Mutating a minibinder against a TusA family sulfurtransferase

The target was a sulfurtransferase TusA family protein from Hyphomicrobiales.

Target sequence: MMDEAEATRGADADRFLDARGIACPLPVLKARKHLAGMAPGERLRVEATDPMAAIDLPHLCQEDGHLLVRQERFEEAGRTILRFVIERGTRVAQSD

Starting binder sequence: SAAMYRRVAERLKDPENFRRMTKRVVEHLDPADLVNLFRELIKAARGDSRLQRKLRKLVRIAERAVAAQ

Structure prediction before any mutation:
């Protein structure tokens, strides 16, 4: 059966990364890997609970040339969830 | 991510943080991703040769795991 993550992915993003409950540096490393395997213009939705994601994911977008389409914060079951929608850019990662 | 790697490397000077981070990333990353992570941390640990030596040991272990696939 299709789960809620698949339905949400179809609504406002092409891929979903559930990074809730995992700590730095994992959310950004997993997001980078997903984005590297996506076509330009595709969108990745990331949900995280580590507060450092609010610093690290925007920096990832800037460094790798992706567009941070949306960044949200909300409460769920007594914890803060950070949600990001990132659009895969066209720039190839620089080696310098 | 350079700033992230510097922040992580600074925390890794504490042996408890080193052990906890190593366990966490080994549980969540395949060997090729571990090689990349540890190489970035070695760069970020410039000036700390003891930490760099510990990280280089982890790189060698992860590289052997890649080669064994």
């Amino acid at each position: 059966m299709m789960d809620e993550a698949e339905a949400t992915r179809g609504a406002d993003a092409d891929r979903f990364l559930d990074a809730r409950g995992i700590a730095c540096p994992l959310p950004v490393l997993k997001a980078r890997k997903h984005l590297a395997g996506m076509a330009p213009g595709e969108r990745l939705r990331v949900e995280a609970t580590d507060p450092m994601a609010a610093i690290d994911l925007p920096h990832l977008c800037q460094e790798d040339g992706h567009l941070l389409v949306r960044q949200e914060r909300f409460e769920e079951a007594g914890r803060t969830i950070l949600r990001f929608v990132i659009e895969r850019g066209t720039r190839v990662a620089q080696s310098d | 991510s350079a700033a992230m790697y510097r922040r992580v490397a600074e925390r890794l000077k504490d042996p408890e943080n080193f052990r906890r981070m190593t366990k966490r990333v080994v549980e969540h990353l395949d060997p090729a991703d571990l090689v990349n992570l540890f190489r970035e941390l070695i760069k970020a640990a410039r000036g700390d040769s003891r930490l760099q030596r510990k990280l280089r040991k982890l790189v060698r272990i992860a590289e052997r795991a890649v080669a064994a696939q």

All structures and binding effects described here were predicted by computation, and none was measured in a laboratory.

The first step combined A32E in the binder's third helix with R50K and R53K in its fourth. None of the original residues had lasting contact with the target. Probably, these mutations left the binder holding the target more tightly than the starting design, and the variant became the reference. The new side chains also stayed off the target, although binder Arg24 gained a hydrogen bond to the backbone of target Cys24. Any benefit appeared indirect and could not be assigned to one mutation.

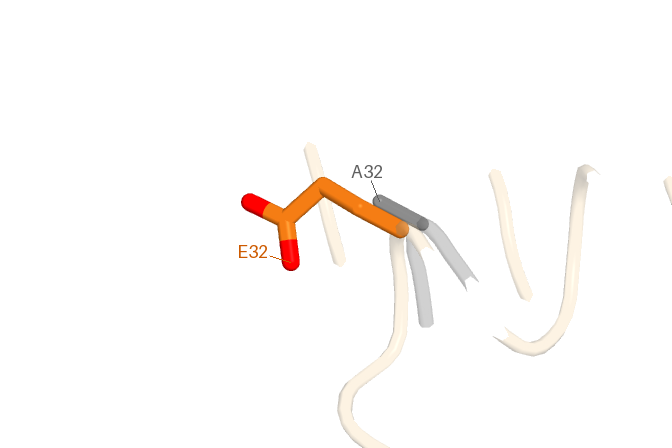
The A32E site, with no target residue near enough to draw; close-ups show old side chains in gray, new ones in orange and target residues in blue. Only one of the repeated predictions is pictured each time, with dashes for its possible hydrogen bonds; the text goes by what most predictions agree on, which may be fewer bonds.

Next came H28N in the second helix, where His28 lay against target Leu26 and Lys30 and made a backbone hydrogen bond with Lys30. As far as predicted binding went, H28N was highly detrimental, and it was dropped. Asn28 touched only Leu26, suggesting that the small amide could not cover the surface that the ring had.

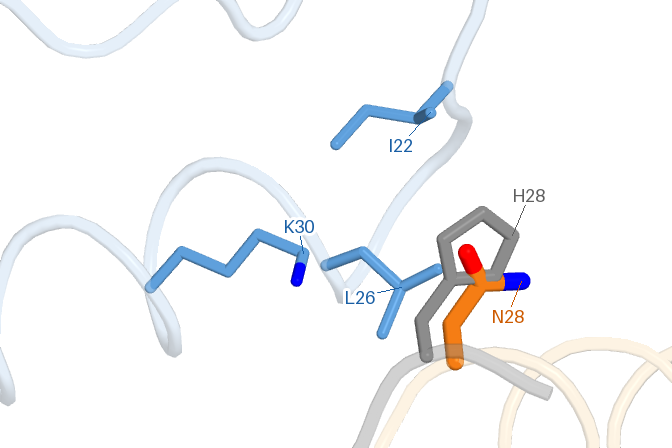
H28N with target Ile22, Leu26 and Lys30.

L37E replaced a third-helix leucine that rested on target Leu29. The mutation greatly weakened the predicted interaction and was rejected. The variant could not be placed reliably on the target, plausibly because a carboxylate is costly to strip of water and gains little against a leucine.

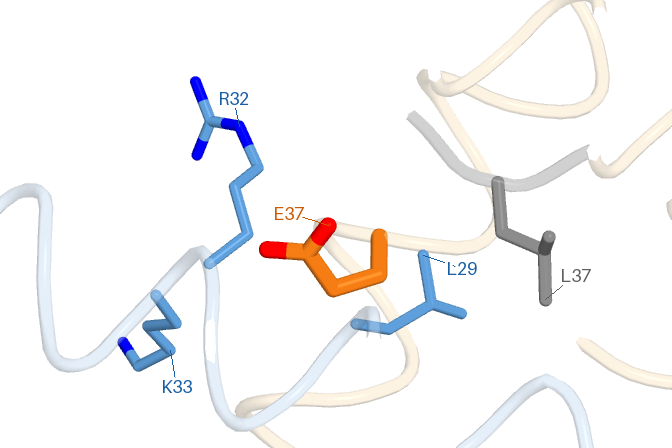
L37E with target Leu29, Arg32 and Lys33.

L34A shortened another third-helix leucine, one without persistent target contact. Following L34A, the modelled complex showed improved binding, and this became the reference. Ala34 made no lasting contact either, but binder Val8 and Leu37 now met target Pro25, and binder His28 reached target Ile22. Meanwhile, binder Ser1 lost its hydrogen bonds to target Arg32 and Glu63. The smaller side chain may have let the helices settle differently, trading polar contacts at the chain's end for closer packing on the target loop running from Gly21 to Pro25.

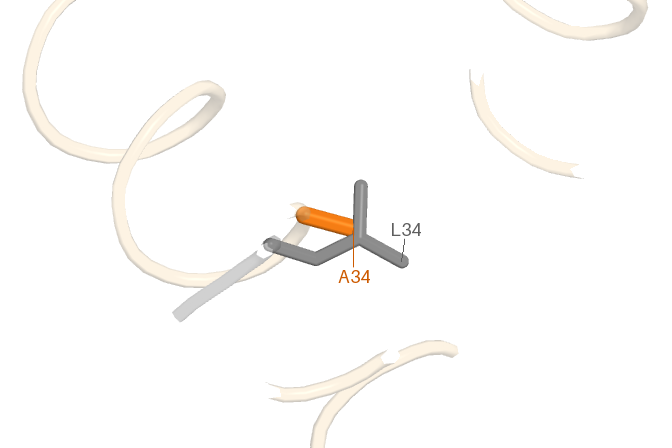
The L34A site, with no target residue close enough to show.

E16K, R19D and R24H were then made together in the second helix. Glu16 and Arg19 were clear of the target, while Arg24 only grazed target Gly21, Ile22 and Leu26. What the prediction showed was much looser binding, so the reference stood. His24 lay against target Ile22 and Ala23 and hydrogen-bonded to the Ala23 backbone, whereas Lys16 and Asp19 stayed off the target. Binder Asp33 stopped packing against target Lys33. The step could not distinguish which mutation did the harm.

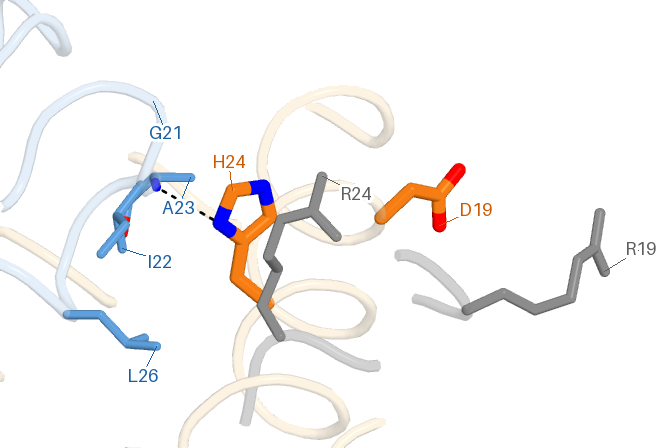
R24H and R19D with target Gly21, Ile22, Ala23 and Leu26.

Another step paired R24H with D33E and A68N. Besides the glancing contacts of Arg24, binder Asp33 had packed against target Lys33 and formed a salt bridge with it, while Ala68 in the fourth helix had no stable contact. With these mutations, predicted affinity fell steeply, and they were discarded. His24 met target Ile22 and Ala23 and bonded to the backbone of Gly21 and Ala23. Glu33 kept the salt bridge without the packing, and Asn68 remained uninvolved. Binder Arg11 gained a salt bridge to target Asp50, but binder Met4 left target Cys24. The new polar contacts evidently did not ensure a better complex.

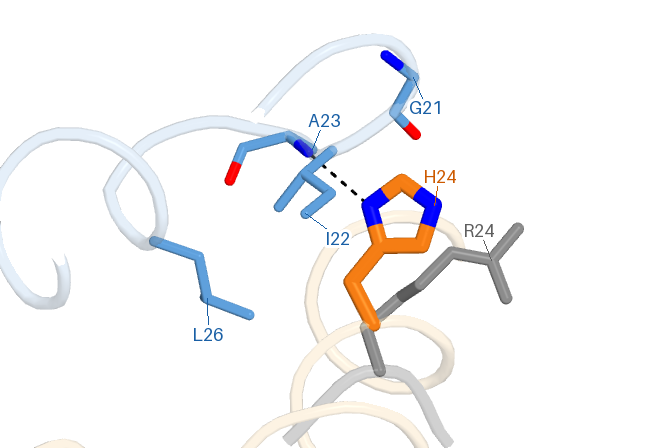
R24H with target Gly21, Ile22, Ala23 and Leu26.

H28N was tried again, now on the reference carrying Ala34, where His28 touched target Ile22 as well as Leu26 and Lys30. It probably left the binder holding the target far less tightly, and was not kept. This time the backbone hydrogen bond with Lys30 survived, but only Leu26 remained as a packing partner. That pointed to the ring's packing as the more important loss.

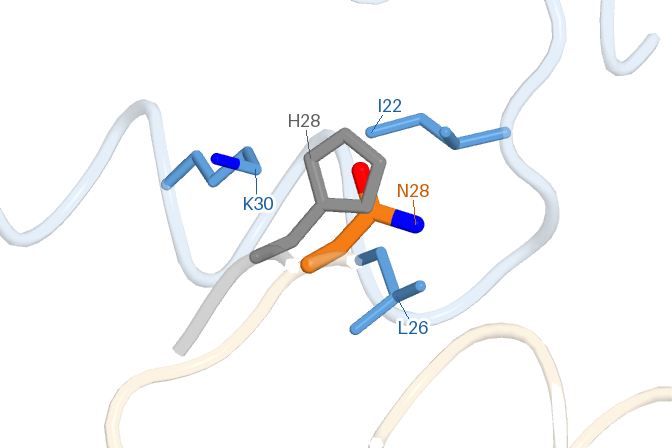
H28N beside target Ile22, Leu26 and Lys30.

R24H was next made alone, replacing the arginine that brushed target Gly21, Ile22 and Leu26. For predicted binding it was strongly detrimental, and the reference stayed. His24 again met Ile22 and Ala23 and bonded to the Ala23 backbone, while binder Met4 lost target Cys24. In this background, R24H was therefore sufficient for a large loss, which the contacts did not readily explain.

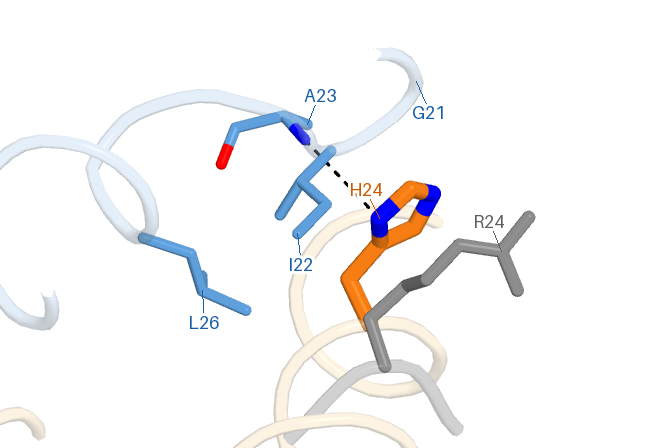
R24H beside target Gly21, Ile22, Ala23 and Leu26.

R7V and R11W in the first helix were combined with D30E in the loop after the second. Arg7 had lain against target Met52 and formed a salt bridge with target Asp56. Arg11 had hydrogen-bonded to the backbone of target Cys24, and Asp30 had paired with target Lys33. The combination severely weakened the modelled interaction and was rejected. No dependable bound arrangement emerged. Losing both arginines was a plausible cause, but the individual effects were not separable here.

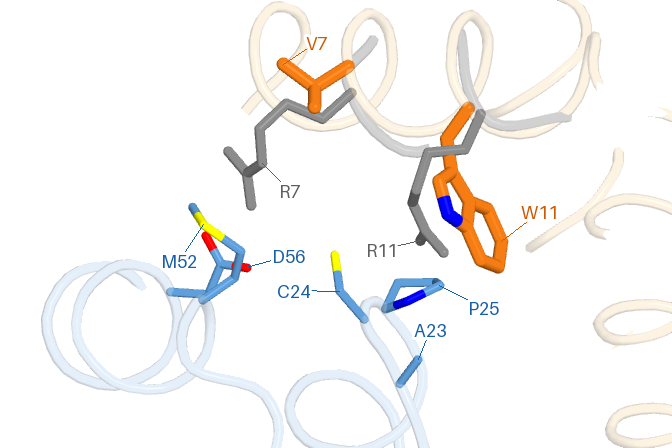
R7V and R11W laid onto the earlier design's pose, with target Ala23, Cys24, Pro25, Met52 and Asp56.

R11W was then made by itself, removing the arginine that bonded to the target Cys24 backbone. Following this mutation, predicted binding was badly impaired, and it too was dropped. Again the binder could not be positioned with confidence. A bulky, rigid indole probably could not mimic the slender reach of arginine toward the loop. Since this mutation sufficed, the preceding step established nothing about R7V or D30E.

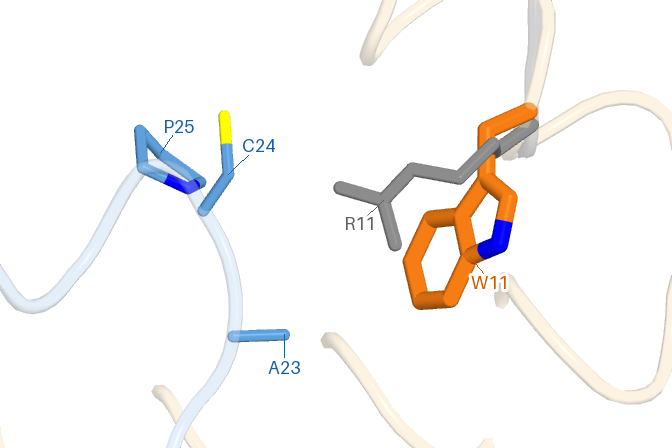
R11W laid onto the earlier design's pose, with target Ala23, Cys24 and Pro25.

P15E changed a second-helix proline that made no regular contact with the target. The prediction was essentially steady binding, and the reference kept its proline. Glu15 also stayed off the target, so the new charge presumably had little to interact with across the interface.

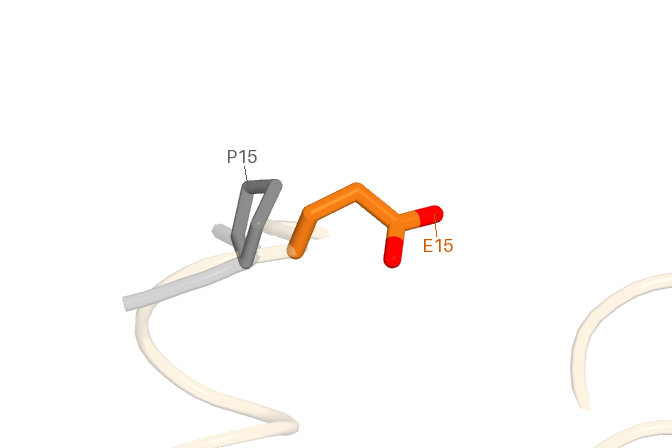
The P15E site, with no target residue within drawing range.

R11L returned to the arginine that hydrogen-bonded to the backbone of target Cys24. With R11L, computed affinity fell, though less than with tryptophan, and the mutation was not retained. Leu11 made no lasting target contact. Together, the two substitutions suggested that this position benefited from a long, flexible hydrogen-bond donor.

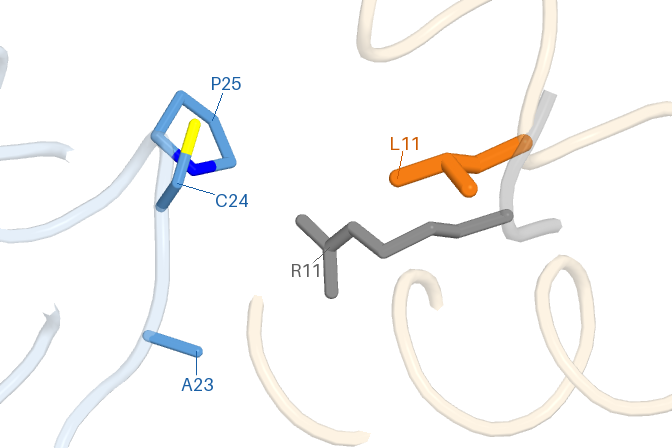
R11L with target Ala23, Cys24 and Pro25.

V25Y enlarged a second-helix valine that, in the reference, had no sustained target contact. Probably, it left the binder gripping the target more tightly, and the variant became the reference. Tyr25 lay against target Pro25 and Leu26 and hydrogen-bonded to the backbone of target Cys24. Tyrosine seemed suited to this spot because it offered both an aromatic face for proline and leucine and a hydroxyl for exposed backbone.

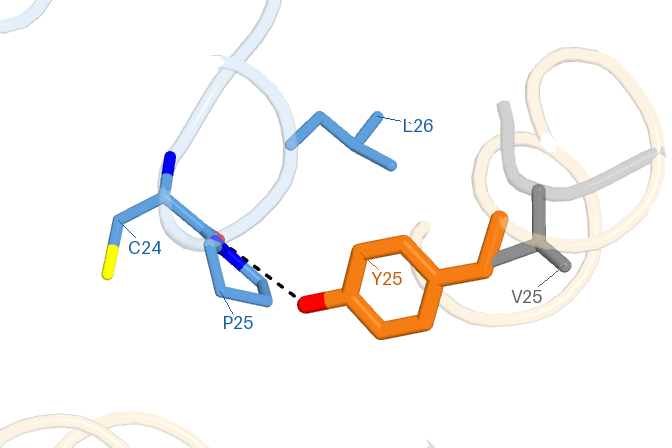
V25Y with target Cys24, Pro25 and Leu26.

R24H and V26S were introduced on either side of the new tyrosine. Arg24 by now hydrogen-bonded to the backbone of target Gly21, while Val26 was not engaged with the target. As far as modelled binding went, the pair was beneficial, and it was carried into the reference. His24 made its familiar contacts with target Ile22 and Ala23, including the backbone bond, and Ser26 stayed off the target. Binder Tyr25 added packing against target Cys24 as binder Met4 and Val8 withdrew from it, and binder His28 stopped packing on target Lys30. Since His24 had made similar contacts in poorer designs, its value probably depended on its neighbors. Tyr25, Ser26 or both may have made the difference, and V26S was never tested alone.

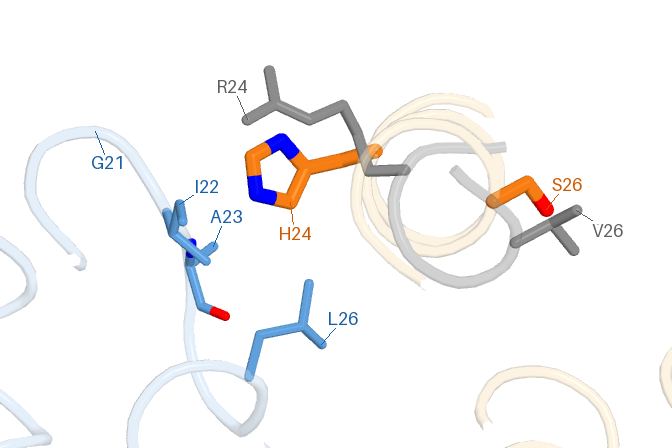
R24H and V26S with target Gly21, Ile22, Ala23 and Leu26.

S1R and H24I followed. Ser1, at the binder's N-terminus, made a backbone hydrogen bond with target Glu63, and His24 held target Ile22 and Ala23. These mutations greatly weakened the predicted interaction and were discarded. Arg1 kept the backbone bond but brought positive charge close to target Arg32. Ile24 touched only Ile22, losing both the packing and the hydrogen bond with Ala23. Binder Leu37 also shifted from target Leu29 to Pro25. Charge repulsion, a looser hold on the loop, or both could have been responsible.

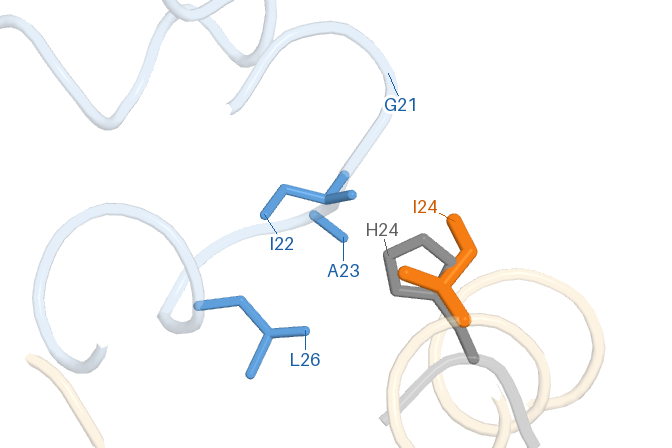
H24I with target Gly21, Ile22, Ala23 and Leu26.

D33P replaced the third-helix aspartate that formed a salt bridge with target Lys33. Following D33P, the complex showed heavily impaired binding in the prediction, and the reference was retained. No trustworthy placement was found. Proline removed the charge and also the backbone NH, so it may have distorted the helix in addition to breaking the salt bridge.

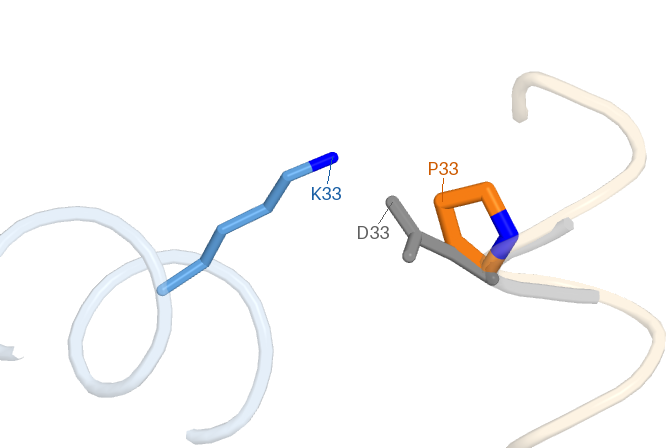
D33P laid onto the earlier design's pose, with target Lys33.

H28M replaced the histidine that now rested on target Ile22 and kept its backbone bond with target Lys30. The predicted result was looser binding, and the mutation was set aside. Met28 preserved that bond but packed on target Leu26 instead of Ile22, while binder Val8 regained target Cys24. Like asparagine, methionine failed to engage Ile22, consistent with a preference for the flat histidine ring.

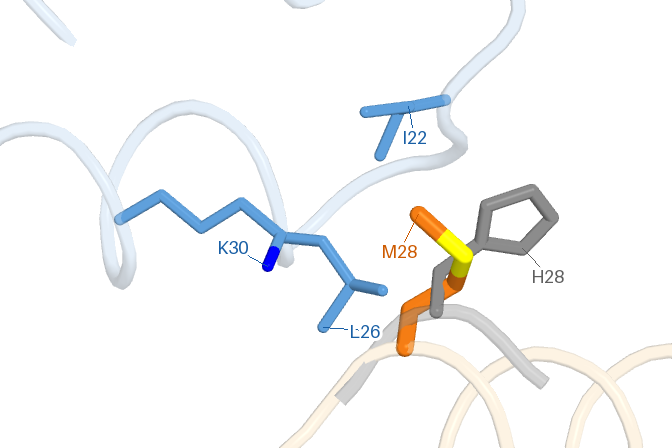
H28M with target Ile22, Leu26 and Lys30.

D30S changed the loop aspartate that also formed a salt bridge with target Lys33. With D30S, predicted affinity stayed about where it was, and the reference was left unchanged. Ser30 only skimmed the lysine. This salt bridge seemed dispensable, perhaps because binder Asp33 already supplied a negative partner.

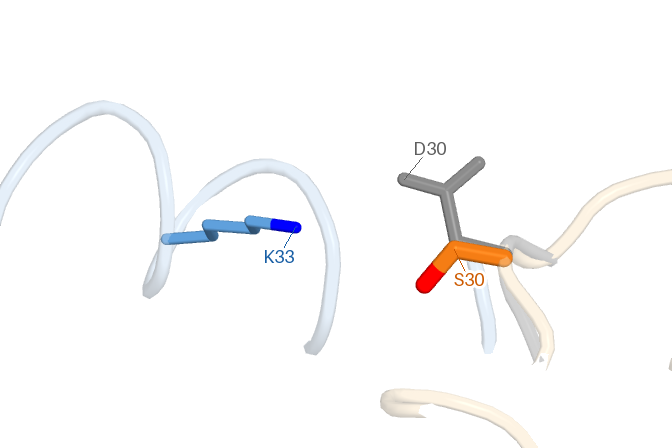
D30S with target Lys33.

The best design overall was the reference carrying R24H, V25Y, V26S, A32E, L34A, R50K and R53K. It was predicted to bind far better than the starting design, with a confidently modelled interface.

Final binder sequence: SAAMYRRVAERLKDPENFRRMTKHYSEHLDPEDAVNLFRELIKAARGDSKLQKKLRKLVRIAERAVAAQ

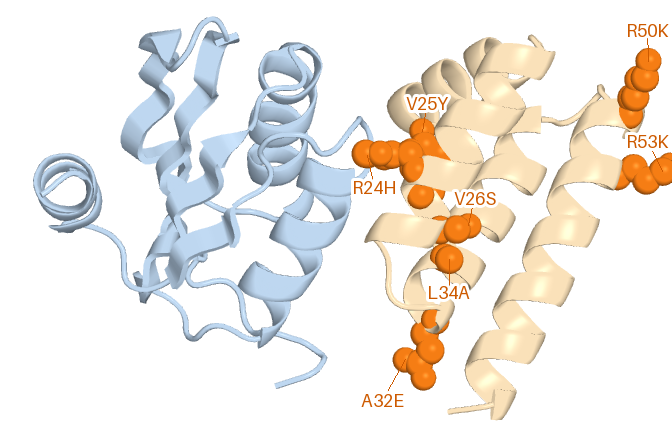
The whole final complex, with the target in pale blue, the binder in pale orange and side chains that differ from the start as orange spheres.

Overall, the predictions favored a binder that closely covered the target's loop from Gly21 to Pro25 and the helix after it. They favored tyrosine at binder position 25 for packing and backbone hydrogen bonding, histidine at 28 against target Ile22, and hydrophobic leucine at 37 against target Leu29. Arginine at 11 outperformed both hydrophobic replacements, although it was not among the persistent contacts in the final model. Histidine at 24 was favored only alongside Tyr25 and Ser26, and a small residue at 34 appeared to help indirectly.

Around this core, binder Asp33 paired with target Lys33, while position 30 tolerated losing its charge. Binder Met4 and Val8 covered target Pro25, binder Leu29 met target Leu26, and binder Arg7 engaged target Met52 and Asp56, though none of these was tested alone. The predictions argued against glutamate at 37, proline at 33, asparagine or methionine at 28, and tryptophan or leucine at 11. Less certainly, they also discouraged isoleucine at 24 and positive charge near target Arg32.